The starting design is a nanobody that sits against a largely helical face of the flagellar protein FliT, touching it mainly through CDR2.

The target sequence: MNNLSFEQQLKRCQDALDTFNQCIRKRNWARLEVNGNAINREMKQLQLLFAKAPDLDVEMQNRMRYLEIKFRRVQRQLAAQMGAVQEDLVMLERGIRRADTIRATLHG

The starting nanobody: EVQLVESGGGLVQAGGSLGLSCSASGLILEGGENGWYRQAPGKQREFVARILGEFFIAYADTVKGRFTISRDNAKNTVYLQMNSLKPEDTAVYYCSSRLSPDDEYWGQGTLVTVSS

Predicted complex (target, then binder):
Amino acid sequence: MNNLSFEQQLKRCQDALDTFNQCIRKRNWARLEVNGNAINREMKQLQLLFAKAPDLDVEMQNRMRYLEIKFRRVQRQLAAQMGAVQEDLVMLERGIRRADTIRATLHG
Amino acid sequence: EVQLVESGGGLVQAGGSLGLSCSASGLILEGGENGWYRQAPGKQREFVARILGEFFIAYADTVKGRFTISRDNAKNTVYLQMNSLKPEDTAVYYCSSRLSPDDEYWGQGTLVTVSS
């Protein structure tokens, strides 16, 4: 009936989440931010459509709940990956400082 | 036994604010769509606000910018913060929770009266 654009937007959200998950599985960190921004854009559009839509039937509500579960999982995965990257940078920086200290001691 | 219990209703001057609460027992609110509806005397029950998960929130046009729905999953409670109240907001306010077509639950309502 009049749910065509809403269903199309739901599909766009699902496709964006799938693309993001592929980036995680393949460790394609170069594409992570771009794909994360795409998910946020698509979910915002779906949120705007939800705010305007009449009551949704239960099937559509279930699809929305499932989408949100996937979205929250993606956000947790992104946070974990960004945390792991930050931790690796901290460990590298500490290693560089230790190496510099040893080098200075030997030459100094 | 499932119960939804609204509280926080009362009399308030136009321009004022009220916060409504809806506490649930026998039912986990996070698992479904939670909403607020209202019914003024002689009128049909009308949609006010709804929340699905944490990301999807909708309001009736007549309350946008003045009312805010939220949910505290730890307290199993959904809220409606009502600001800039108008006499037209006078109604019995009902909370709802819908898990499926056969699992829709309603509270008994709380009266909000906004005097001019």

Residues are numbered sequentially along each chain, not by an antibody scheme. The binder's Leu52, Phe56 and Ala58 gather around the target's Phe50, while its Phe55 reaches FliT's Met43 and Phe71. Nearby, the binder's Arg50 hydrogen-bonds to the backbone of a target loop. Every pose and outcome here reflects how a structure prediction model sees the interface, and none comes from an experiment.

The first candidate, G53E+Y59V, is expected to be a much weaker binder. The binder's Gly53 only grazes the target's Glu68, and its Tyr59 has no steady contact. The variant cannot be placed reliably. A new acid might repel Glu68, or the loop might need glycine's flexibility, but Y59V could also be responsible.

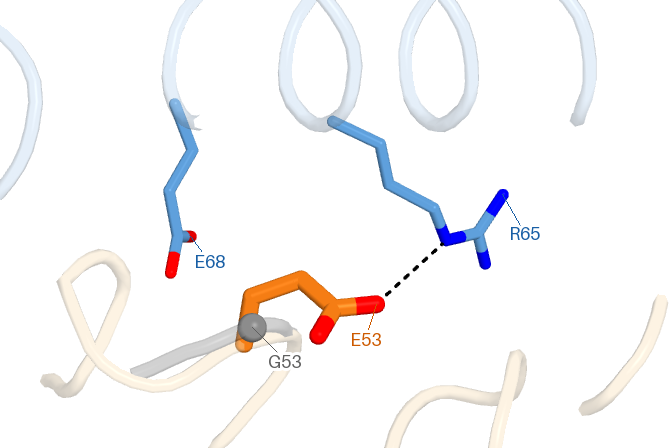
G53E near the target's Arg65 and Glu68, with the old side chain gray, the new one orange and target residues blue. Dashes in these pictures mark polar contacts in a single prediction; the discussion ignores those that don't recur across predictions.

With E33T+E104R, predicted affinity rises. Like the glutamate it replaces, Thr33 hydrogen-bonds to the target's Gln61, and it adds a second bond through its backbone. Position 104, previously without a steady partner, now forms a salt bridge with the target's Asp55. Either change could explain the gain, and both enter the baseline, the best design so far.

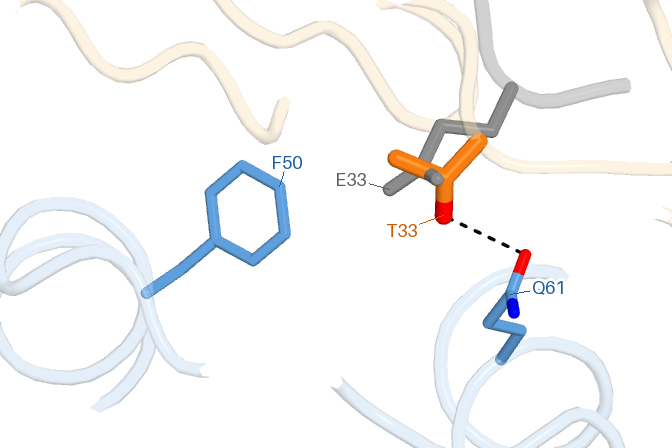
E33T beside the target's Phe50 and Gln61.

F56K+L99V sharply reduces predicted binding. The binder's Phe56 normally nestles among the target's Leu46, Gln47, Phe50 and Met64, whereas its Leu99 merely brushes FliT's Val58. No convincing pose emerges, plausibly because burying a charged lysine in that oily patch is costly.

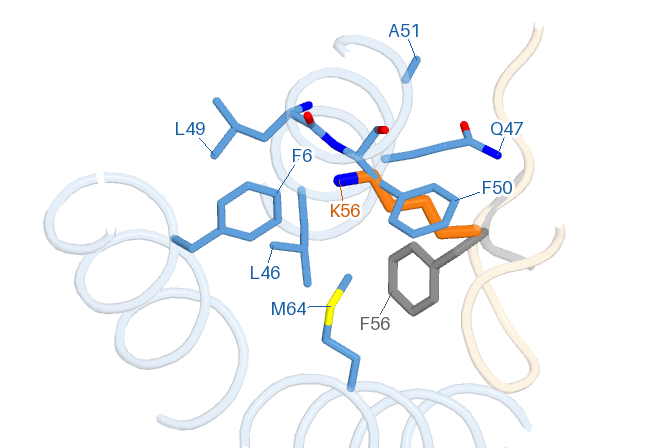
F56K laid onto the baseline's pose, among target residues including Leu46, Phe50 and Met64.

For F55M alone, the predicted effect is positive. Met55 keeps the ring's contacts with the target's Gln47, Glu68 and Phe71, and reaches its Met43, which Phe55 no longer does in the baseline. A flexible hydrophobic chain may follow this surface better than a rigid ring. Met55 is carried forward.

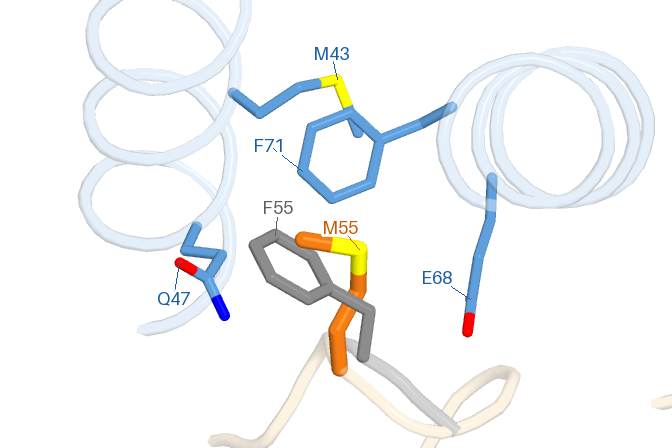
F55M with the target's Met43, Gln47, Glu68 and Phe71.

Next comes F56L+I57L, and predicted affinity falls steeply. Leu56 still meets all the phenylalanine's partners, plus the target's Phe6, and binder position 57 stays peripheral. Yet the pose shifts, and the binder's Leu52 and Met55 lose some packing. Hydrophobicity alone may be insufficient at 56, though I57L could contribute.

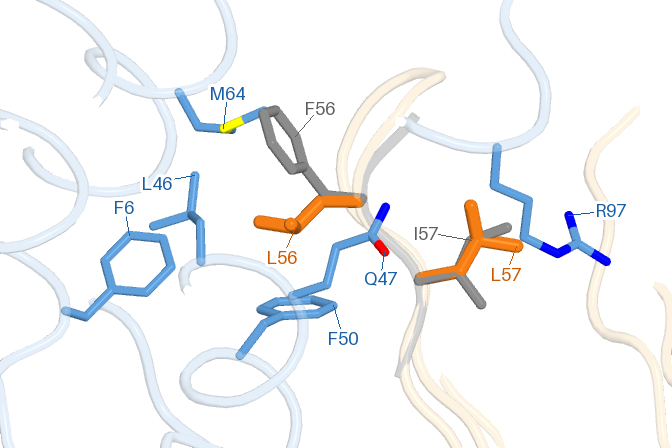
F56L+I57L near the target's Phe6, Leu46, Phe50 and Met64, with the old binder laid onto the new pose.

F56P+L99D is expected to be a far weaker binder. It has no dependable pose to inspect. Proline removes the ring that lies against the target's Phe50 and constrains the backbone, while aspartate puts a charge near the target's nonpolar Val58. Both are plausible liabilities.

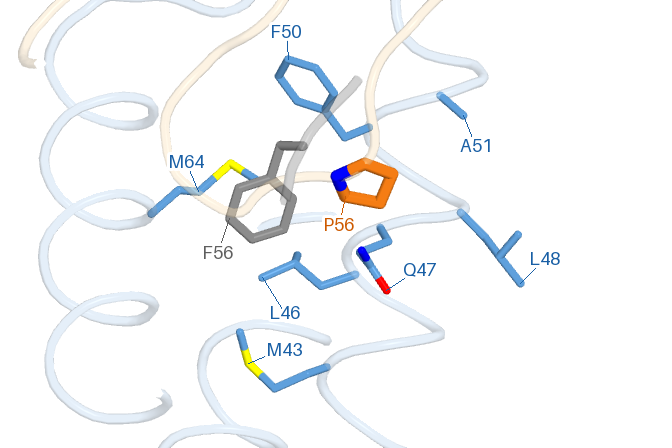
F56P laid onto the baseline's pose, near the target's Leu46, Gln47, Phe50 and Met64.

The predicted effect of F56V+R98F is strongly negative. In the baseline, the binder's Arg98 forms a salt bridge with the target's Asp55 and a hydrogen bond to the neighboring Leu56 backbone. A phenylalanine side chain can do neither, and valine is probably too short to stand in for Phe56. The variant's placement is uncertain.

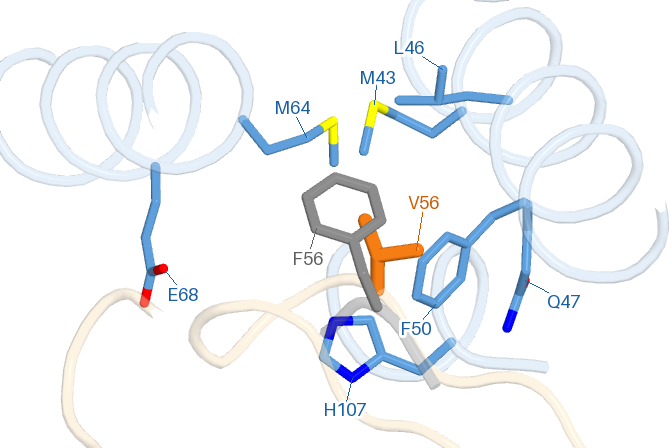
F56V with target residues including Leu46, Phe50 and Met64.

With E54Y+A58Y, predicted binding is greatly reduced. Tyr54 rests against the target's Glu68 and Arg72, relieving a like-charge pairing with the first but giving up a salt bridge to the second. Tyr58 touches the target's Phe50 and Ala51 as alanine does, but the binder's Arg50 rearranges its hydrogen bonds. That suggests crowding by the larger residue at 58.

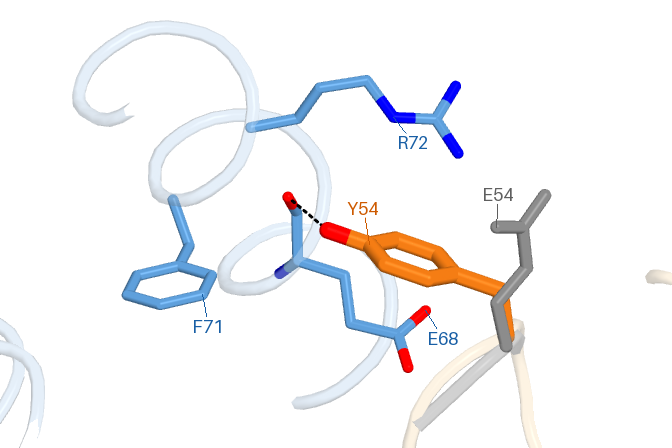
E54Y beside the target's Glu68, Phe71 and Arg72.

L52Y+M55Q sends predicted affinity far down. The binder's Leu52 ordinarily fits between the target's Phe50, Gln61, Met64 and Arg65, where tyrosine may be too bulky. Glutamine, meanwhile, brings a polar tip to methionine's partly hydrophobic site. Without a trustworthy pose, both explanations remain guesses.

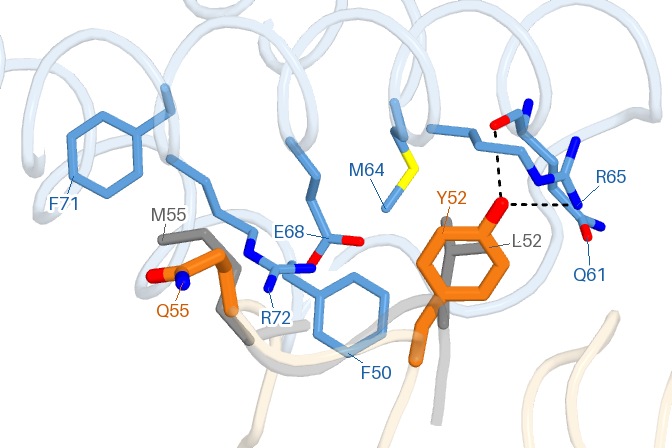
L52Y+M55Q with target residues including Phe50, Met64, Glu68 and Phe71.

With G31K+E54G, predicted binding is improved. Lys31 lies against the target's Arg65, which glycine scarcely reaches. Gly54 keeps the backbone hydrogen bond to the target's Glu68 while removing the acid beside it, at the cost of the salt bridge to FliT's Arg72. Added packing or reduced repulsion might account for the gain, and both changes join the baseline.

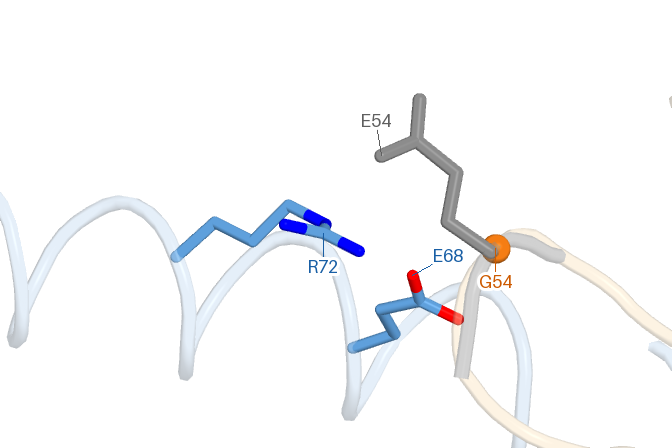
E54G next to the target's Glu68 and Arg72.

G32Y+D103N leaves predicted binding essentially unchanged. Tyr32 only skims the target's Gln61, as glycine does, and binder position 103 still has no steady partner. Some contacts shuffle elsewhere, but these side chains seem to lie outside the core interface. Neither change is kept.

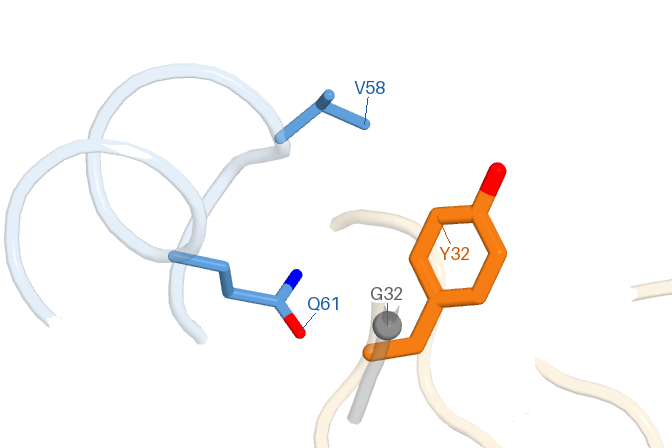
G32Y near the target's Val58 and Gln61.

R50K+L52G is expected to be a weaker binder. Lys50 still hydrogen-bonds to the target's backbone but lacks arginine's salt bridge to FliT's Asp55. Gly52 hardly reaches the target's Phe50, Gln61 and Met64, which leucine covers. New contacts elsewhere apparently fail to make up the difference.

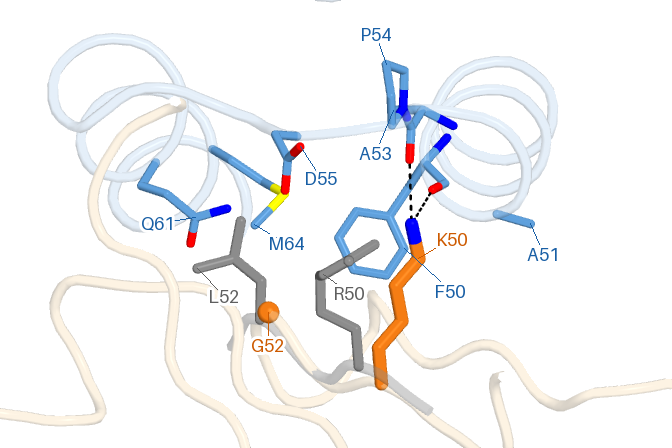
R50K+L52G with target residues including Phe50, Asp55, Gln61 and Met64.

For G32A+I57V, the predicted effect is negative. Ala32 loses a faint touch on the target's Gln61, and Val57 remains as marginal as isoleucine. The binder's Glu30 also loses its backbone hydrogen bond to the target's Arg65. The contacts explain little here, especially since position 32 has already accommodated tyrosine.

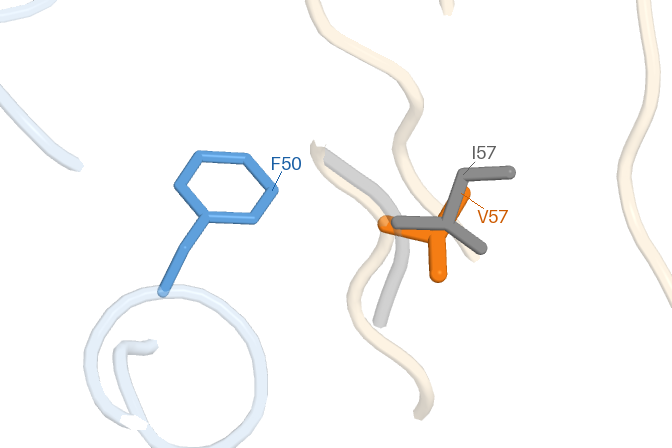
I57V beside the target's Phe50.

After S100A, predicted affinity stays about level. Serine and alanine alike only graze the target's Val58, so the hydroxyl appears dispensable. The binder's Arg50 loses touch with the target's Pro54 at no evident cost. The baseline keeps Ser100.

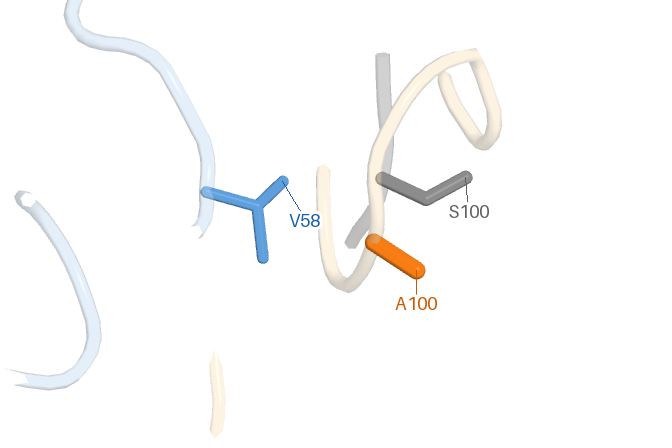
S100A beside the target's Val58.

T33E+G54E restores two starting residues, and predicted binding is about the same. Glu33 maintains a hydrogen bond to the target's Gln61, while Glu54 again sits near FliT's Glu68 and pairs with its Arg72. This hints that the earlier gains owe more to the binder's Arg104 and Lys31. However, the reversions could offset each other, and Arg104 loses its salt bridge here without apparent penalty. The baseline stands.

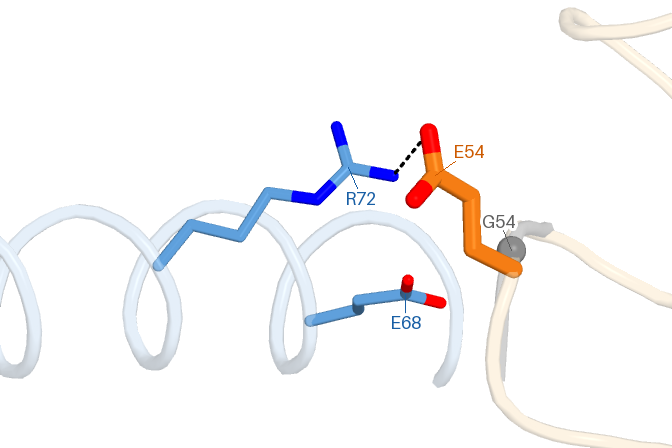
G54E with the target's Glu68 and Arg72.

A58L+S100W has a large negative predicted effect. Leu58 trades alanine's contact with the target's Phe50 for one with its Pro54. Trp100 leans on the target's Val58, which the binder's Pro101 stops touching. Either larger side chain may disturb a close fit.

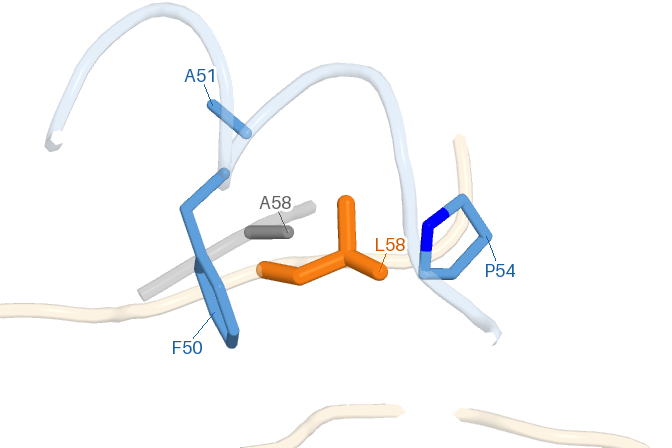
A58L near the target's Phe50, Ala51 and Pro54.

With R50N+L52N, predicted affinity falls a long way. Asn50 retains only packing against the target's Pro54, losing arginine's hydrogen bonds and salt bridge. Asn52 gains a hydrogen bond to the target's Gln61 backbone but no longer reaches its Met64 or Arg65. Short polar side chains seem to supply neither the reach nor the hydrophobic cover of the originals.

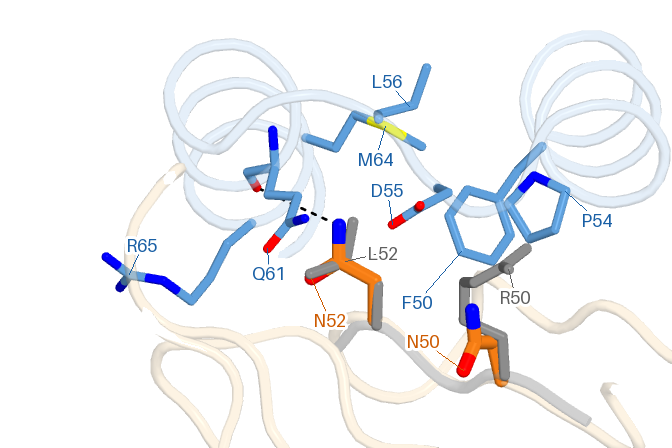
R50N+L52N with target residues including Phe50, Pro54, Asp55 and Gln61.

The best design overall is G31K+E33T+E54G+F55M+E104R. It is expected to be a much stronger binder than the start, although confidence in its modelled interface is only moderate.

Its sequence: EVQLVESGGGLVQAGGSLGLSCSASGLILEKGTNGWYRQAPGKQREFVARILGGMFIAYADTVKGRFTISRDNAKNTVYLQMNSLKPEDTAVYYCSSRLSPDDRYWGQGTLVTVSS

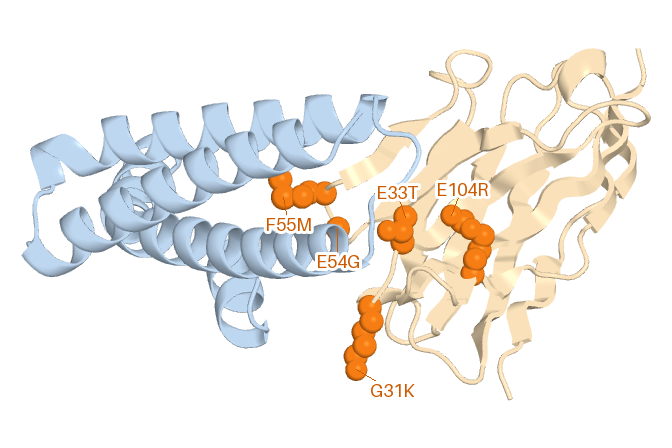
The final complex, with the target pale blue, the binder pale orange and side chains that differ from the start as orange spheres.

The predictions favor a binder that fits closely around FliT's Phe50 and Met64, using an aromatic Phe56, an aliphatic Leu52 and a small Ala58. Every candidate that replaces one of these fares worse, though always alongside a second change. The only gain isolated to one residue comes from a flexible methionine at binder position 55, against the target's Met43 and Phe71.

Around that core, the predictions favor long, positive side chains facing the target's Asp55 loop, supplied by the binder's Arg50, Arg98 and Arg104. Its Lys31 may add useful packing, while its positions 33 and 54 appear to allow some choice as long as they keep their hydrogen bonds to FliT's Gln61 and Glu68. The binder changes to avoid are losing the ring at 56, enlarging 58, making 52 tiny, polar or bulky, giving up arginine at 50 or 98, and possibly placing an acid at 53.